# Fitting a nanobody to a DUF427 domain-containing protein

The site on this DUF427 domain-containing protein poses a mixed chemical problem. Aromatic rings, which offer surfaces to pack against, sit among charged side chains and backbone groups that need hydrogen-bond partners. A binder has to satisfy both without crowding either.

Target sequence: MAKAMWNGQTVAESESFETVEGNIYFPEESVKREFLRPSSTSSSCPWKGQARYFTLLVDGQENPDAAWYYPDPKPAARSVKHHIAFWRGVEVSK

Starting nanobody: QVQLVESGGGSAQPGGSLRLSCAVSGSINNNVAIGWFRQAPGKQRELVARIIKPNSAENYADSVKGRFTISRDNGWNTVYLQSNSLKPEDSAVYYCNVEQYKTGTIDYYDYWGQGTQVTVSS

Predicted structure:
Amino acid sequence: MAKAMWNGQTVAESESFETVEGNIYFPEESVKREFLRPSSTSSSCPWKGQARYFTLLVDGQENPDAAWYYPDPKPAARSVKHHIAFWRGVEVSK
Amino acid sequence: QVQLVESGGGSAQPGGSLRLSCAVSGSINNNVAIGWFRQAPGKQRELVARIIKPNSAENYADSVKGRFTISRDNGWNTVYLQSNSLKPEDSAVYYCNVEQYKTGTIDYYDYWGQGTQVTVSS
Repeated sequence: MAKAMWNGQTVAESESFETVEGNIYFPEESVKREFLRPSSTSSSCPWKGQARYFTLLVDGQENPDAAWYYPDPKPAARSVKHHIAFWRGVEVSK
Repeated sequence: QVQLVESGGGSAQPGGSLRLSCAVSGSINNNVAIGWFRQAPGKQRELVARIIKPNSAENYADSVKGRFTISRDNGWNTVYLQSNSLKPEDSAVYYCNVEQYKTGTIDYYDYWGQGTQVTVSS
């Protein structure tokens, strides 16, 4: 069981997940969308492709760009399509 | 704590290349962004290139895209900036930087090296 927590709330929880580069990627359906806010930030990874981001907002505490995903991953990273990962102080455990 | 030591700076002709290195010592976790900033006299310090450790994402300033490449070794003990097609506008002190985020907060430790001078003749 993988779990992601921010500001005392569970943001994502799933028995099914992918692990890439030591990061847990949660199925997008397991993530509580009410805690996600749009972000215009993007970045690129040479082998995963272009990442898009969400800002977390939980009970008034914002964590800018704390979640990322690949809407169209490159072939070597296709396993993370439709998955969301967290960083920037989000507590992630399994 | 984290210590950062830059090297590889120096003088170059326009169109030349320099390879900057940042030796990273101490404990870094997976929750970091590592990169290069630069500051020219009379200007604000600006991001040049950054790599986000958890997802290997690379960010570049528009002014260096296609000319500069950030990279690192497998152990994250050294981060590099390959600076090609250098212009006089690239002359600055280049600083290595680590932002290491604390669990449960947006707070982070902000570590800087002493900087290395890059001078491109006009």

Numbering runs sequentially along each chain rather than following an antibody scheme. Every structure and outcome here is a computed prediction, with no experimental test behind it.

The starting binder's CDR1 and CDR2 reach target N23 and W87, with CDR2 extending to Y53, W68 and Y70. CDR3 covers the target stretch from W87 to E91, plus W6 and N63. Each round mutates the best design so far, called the reference.

## Round 1: T to V at position 105

This mutation seems to hurt predicted binding. Binder T105, in CDR3, only grazes target W6, R88 and G89. Valine swaps its hydroxyl for a methyl, and the variant has no reliable pose to show why that matters. The start remains the reference.

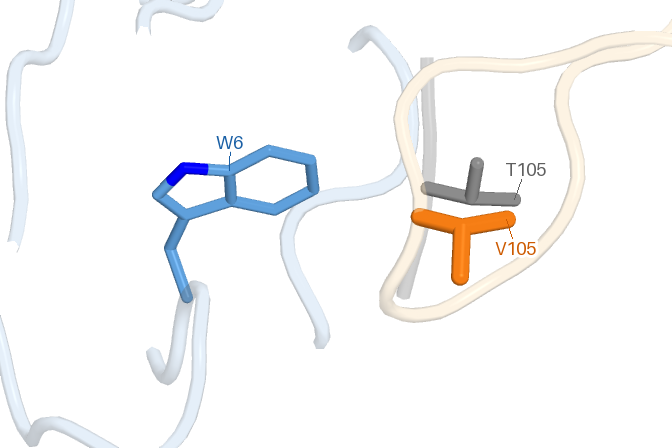
T to V at binder position 105 near target W6, with the old side chain gray, the new one orange and target residues blue. Throughout, dashed lines are the polar contacts of just the one model drawn; the text goes by what most predictions agree on, which may be fewer bonds.

## Round 2: Y to T at position 101

After this mutation, the binder is expected to bind far more loosely. Its CDR3 Y101 lies against target W87 and R88 and hydrogen bonds to R88. Threonine probably lacks the reach and flat surface to do the same, though its placement is uncertain. Y101 stays.

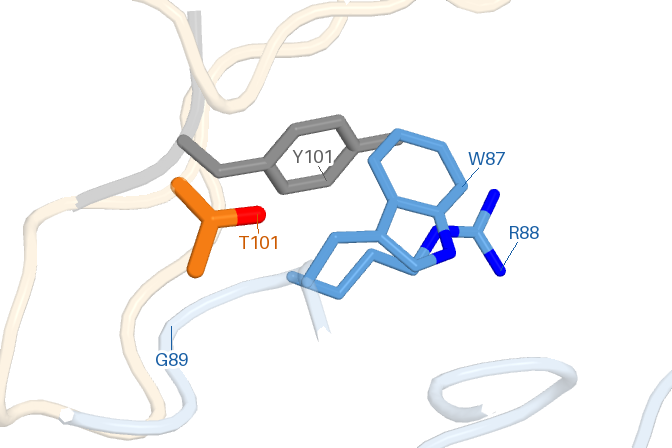
Y to T at binder position 101, with target W87, R88 and G89.

## Round 3: Y to L at position 101, T to L at position 103

Predicted binding goes down sharply. Leucine removes the ring and hydroxyl at 101 and puts a purely hydrocarbon side chain where binder T103 rests on target E91. The complex cannot be modelled with confidence, and the two effects cannot be separated. Neither is kept.

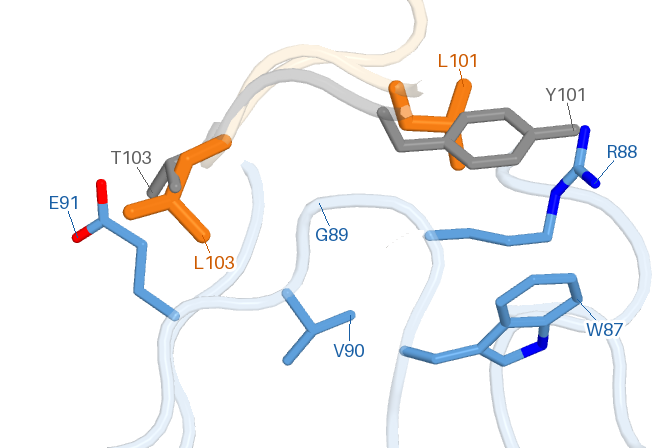
Leucines at binder positions 101 and 103, with target W87 through E91.

## Round 4: N to R at position 30, S to W at position 56

This variant's affinity is estimated to be lower than the reference's. Binder N30 in CDR1 hydrogen bonds to target N23, and binder S56 in CDR2 to target E21. Both replacements are much bulkier, so crowding is plausible, but no trustworthy pose confirms it. Both are dropped.

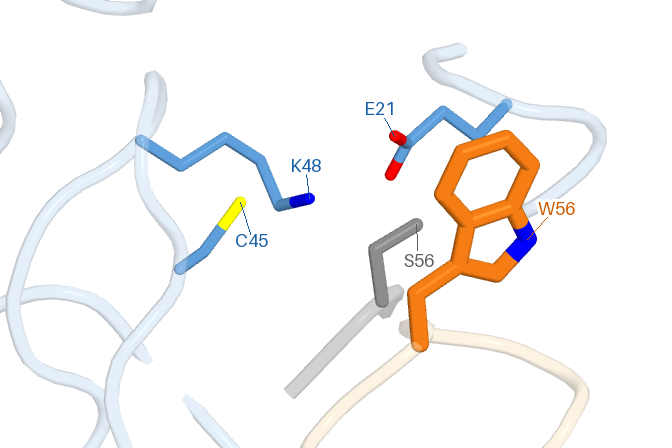
S to W at binder position 56, with target E21, C45 and K48.

## Round 5: T to F at position 105

On its own, this mutation appears to strongly disfavor binding in the model. A ring near target W6 yields no convincing pose. Since valine also loses, this lightly contacting position may need a small polar residue, perhaps to shape the loop. T105 stays.

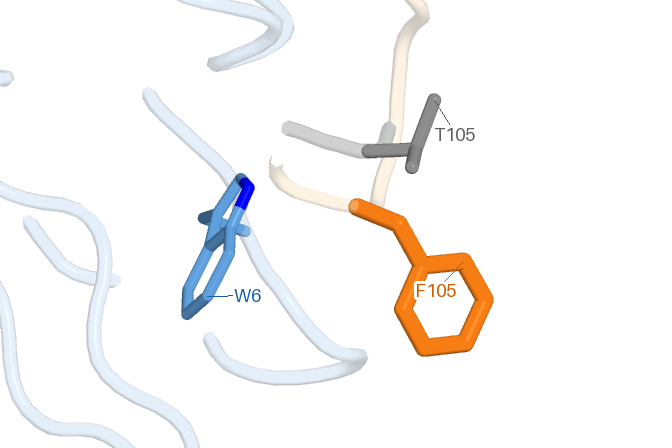
T to F at binder position 105, beside target W6.

## Round 6: N to A at position 55, Y to Q at position 101

This pair seems to hurt predicted binding badly. Binder N55, in CDR2, hydrogen bonds to target Y53 and packs on W68, while its backbone bonds to target K48 and Y70. Alanine removes the amide, and glutamine removes the ring beside target R88. The pose is unresolved, either mutation could be responsible, and neither carries forward.

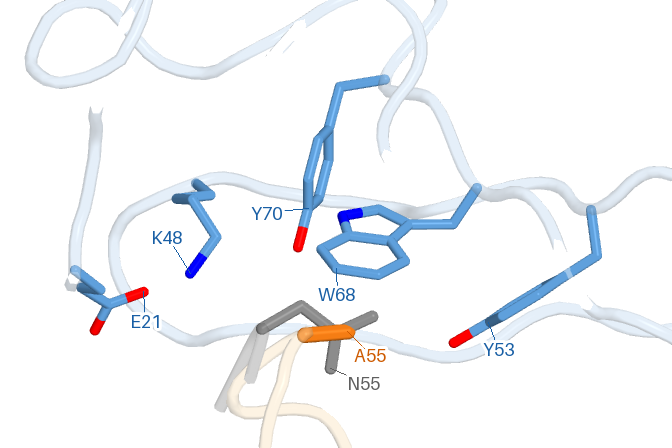
N to A at binder position 55, with target E21, K48, Y53, W68 and Y70.

## Round 7: V to N at position 32, D to N at position 110

After these mutations, the model suggests binding stays about as before. Binder position 32 in CDR1 only brushes target W87 with either residue, and 110 in CDR3 has no lasting contact. The bond from binder N30 to target N23 disappears at no evident cost. The reference is unchanged.

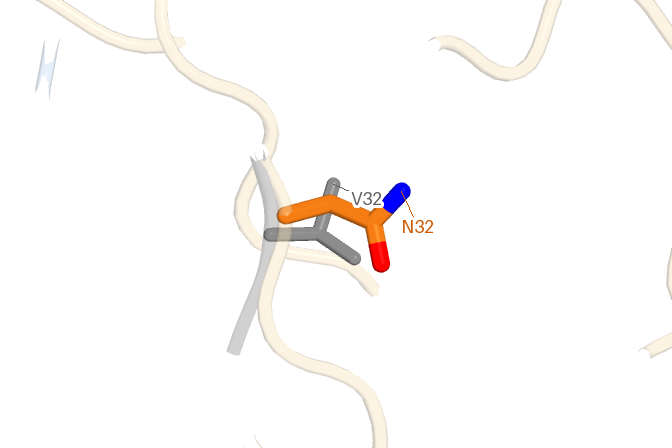
V to N at binder position 32, with no target residue near enough to draw.

## Round 8: N to L at position 31, I to Y at position 52

Predicted binding falls steeply. Binder N31 in CDR1 hydrogen bonds to the backbone of target R88, which a leucine side chain cannot do. Binder I52 in CDR2 packs against target W87, where tyrosine may be too large. Without a dependable pose, both explanations are guesses. The pair is discarded.

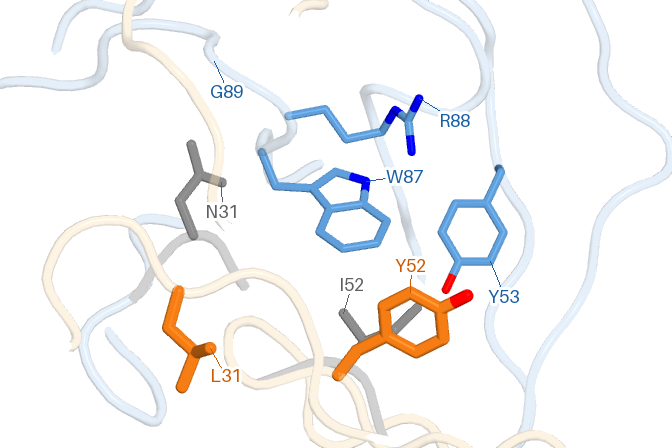
I to Y at binder position 52 and N to L at 31, with target Y53, W87, R88 and G89.

## Round 9: N to H at position 31

This variant's affinity is estimated to be higher than the reference's. Asparagine bonds to the backbone of target R88, whereas histidine bonds to that of G89 and also packs on W87 and G89. The likely advantage is a flat ring that adds contact surface while remaining polar. The H31 variant becomes the reference.

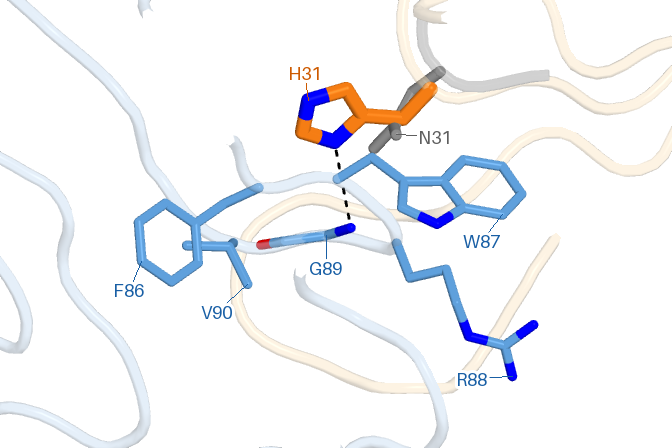
N to H at binder position 31, with target F86 through V90.

## Round 10: N to H at position 55

By itself, this mutation appears to favor binding in the model. Histidine preserves asparagine's contacts with target K48, Y53 and W68, and adds side-chain hydrogen bonding and packing with Y70. A polar ring seems well matched to this aromatic cluster.

Elsewhere, binder A33 now touches target W87 and binder N59 bonds to the backbone of target S42. Binder N30 loses its bond to target N23, and binder R50 comes near the like-charged target R88. H55 joins the reference.

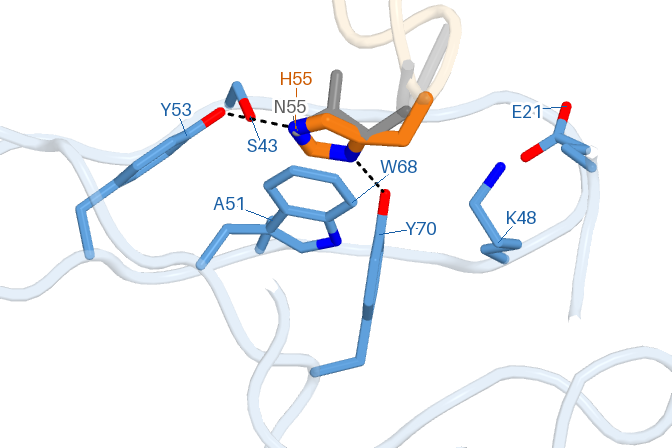
N to H at binder position 55, with target residues including K48, Y53, W68 and Y70.

## Round 11: I to Q at position 52

This mutation seems to hurt predicted binding severely. In the reference, isoleucine packs on target Y53 and W87. Glutamine still touches W87 but trades the Y53 packing for a hydrogen bond, and binder A33 loses W87. Binder R50 no longer lies near target R88, yet the variant still loses. Shielding an amide between rings probably costs more than its bond repays. I52 stays.

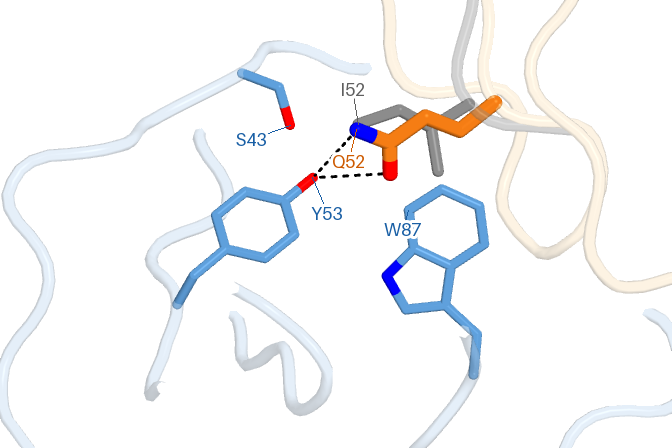
I to Q at binder position 52, with target S43, Y53 and W87.

## Round 12: H to L at position 55

After this mutation, the binder is predicted to bind more loosely. Leucine keeps the backbone bond to target K48 and packs on Y53 and W68, but loses the hydrogen bonds to Y53 and Y70 and the packing on Y70. Binder N30 and S56 regain their bonds while A33 and N59 lose their contacts. Hydrophobic bulk alone seems insufficient here, and H55 stays.

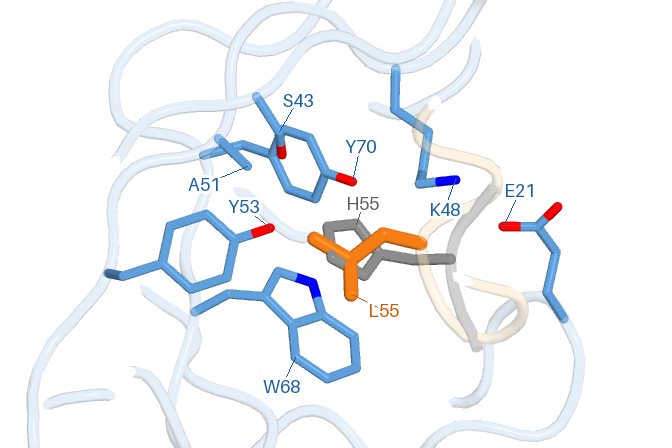
H to L at binder position 55, with target residues including K48, Y53, W68 and Y70.

## Round 13: Y to E at position 101

Predicted binding drops a long way. Glutamate packs on target R88, as the reference's tyrosine does, but forms no salt bridge despite the opposite charge. The contacts alone do not explain so large a loss, although a need for the ring fits every substitution so far. Y101 is retained.

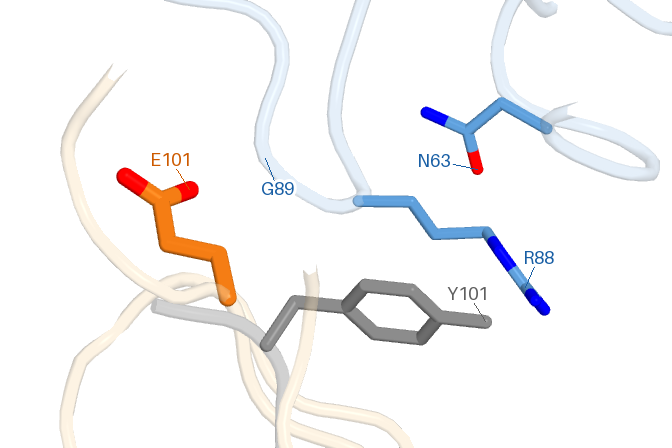
Y to E at binder position 101, with target N63, R88 and G89.

## Round 14: P to N at position 54, E to L at position 58

The affinity of this CDR2 variant is estimated to be below the reference's. Binder P54 packs on target W68 and W87, with its backbone bonded to N23. Asparagine adds a side-chain bond to N23 but loses W87, and binder H31 stops packing on target G89. Position 58 keeps its backbone bond to target S44. Lost packing is a reasonable suspect, but neither mutation is isolated, and neither is kept.

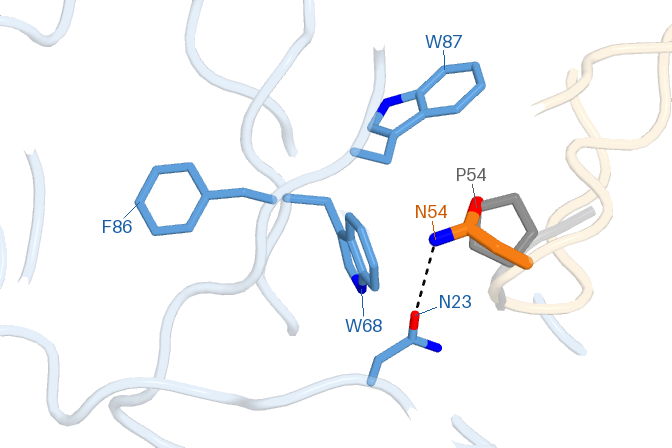
P to N at binder position 54, with target N23, W68, F86 and W87.

## Round 15: A to Y at position 33, N to Y at position 59

Taken together, these mutations appear to favor binding in the model. In CDR1, A33 touches only target W87, whereas tyrosine also packs on R88 and hydrogen bonds to it. In CDR2, Y59 gives up asparagine's bond to the target S42 backbone and only skims that residue.

Binder E58 also gains packing on target P46, and binder R50 is no longer close to target R88. The contacts point toward Y33, but the pair shares the credit. Both enter the reference.

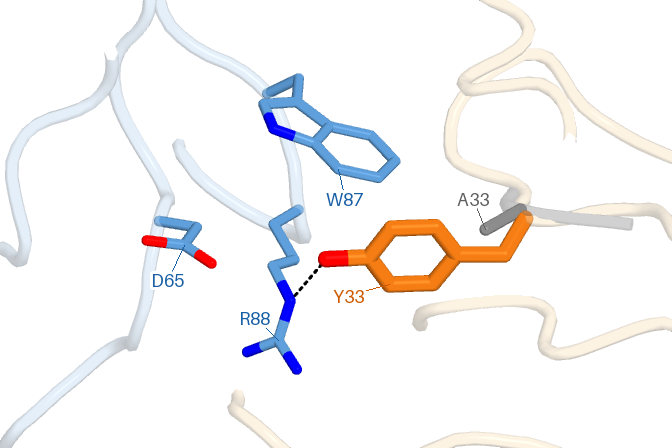
A to Y at binder position 33, with target D65, W87 and R88.

## Round 16: G to R at position 104

This CDR3 mutation seems not to matter for predicted binding. Arginine retains glycine's backbone bond to target G89 and adds packing and a salt bridge with E91. Binder H31 also gains a bond to the target R88 backbone. The cost of desolvating and ordering arginine may cancel these gains. G104 stays.

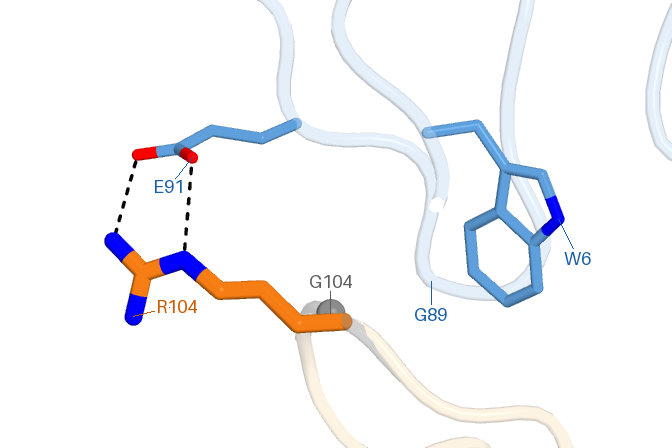
G to R at binder position 104, with target W6, G89 and E91.

## Round 17: S to A at position 56, Y to D at position 101

After these mutations, the binder is expected to bind much more loosely, and its pose is uncertain. Binder S56 lies only lightly against target E21 and S44 through P46, while Y101 packs on and hydrogen bonds to target R88. Earlier single mutations make losing the tyrosine the likelier cause, though alanine may contribute. Neither is kept.

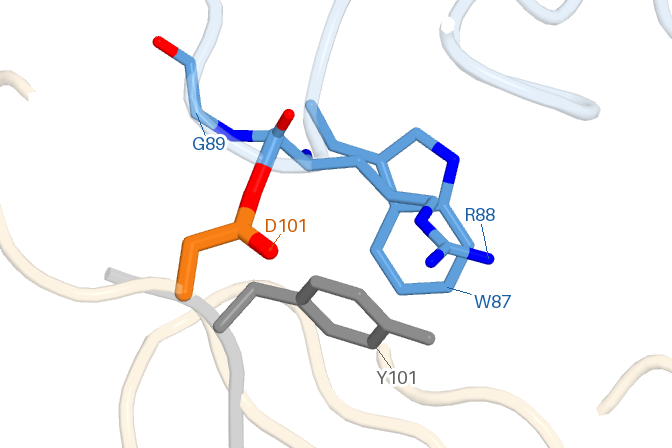
Y to D at binder position 101, with target W87, R88 and G89.

## The resulting design

The best design comes from round 15 and carries H31, Y33, H55 and Y59. It is predicted to bind far better than the start, with a confidently modelled interface.

Final sequence: QVQLVESGGGSAQPGGSLRLSCAVSGSINNHVYIGWFRQAPGKQRELVARIIKPHSAEYYADSVKGRFTISRDNGWNTVYLQSNSLKPEDSAVYYCNVEQYKTGTIDYYDYWGQGTQVTVSS

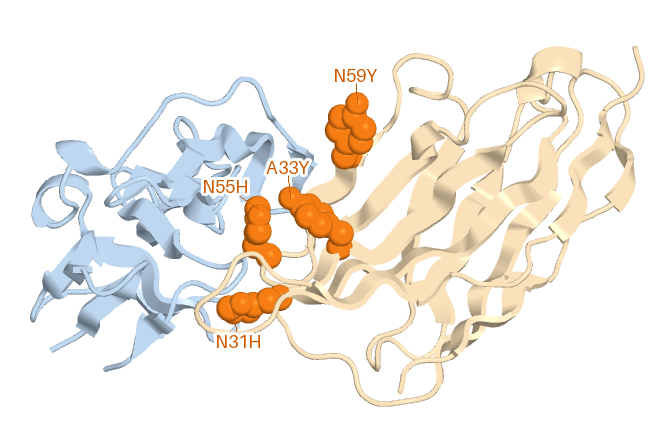
The final complex, with the target pale blue, the binder pale orange and side chains that differ from the start as orange spheres.

## What this target wants

The predictions favor rings that can both pack and hydrogen bond. On the binder, that means H31 against target W87 and G89, H55 among target Y53, W68 and Y70, and Y101 against target R88. Binder Y33 follows the same pattern at target W87 and R88, though it is tested only alongside Y59.

Binder I52 and P54 supply compact nonpolar packing on target W87. The backbones of binder E58 and G104 pair with target S44 and G89, while binder T103 covers target E91 and binder I106 covers target W6 and N63.

The predictions argue against replacing binder Y101, even with an acid, putting a polar amide at 52, or using hydrophobic substitutes at 55 or 105. An added hydrogen bond or salt bridge does not by itself improve predicted binding; the favored designs add polar contacts while extending the packing around them.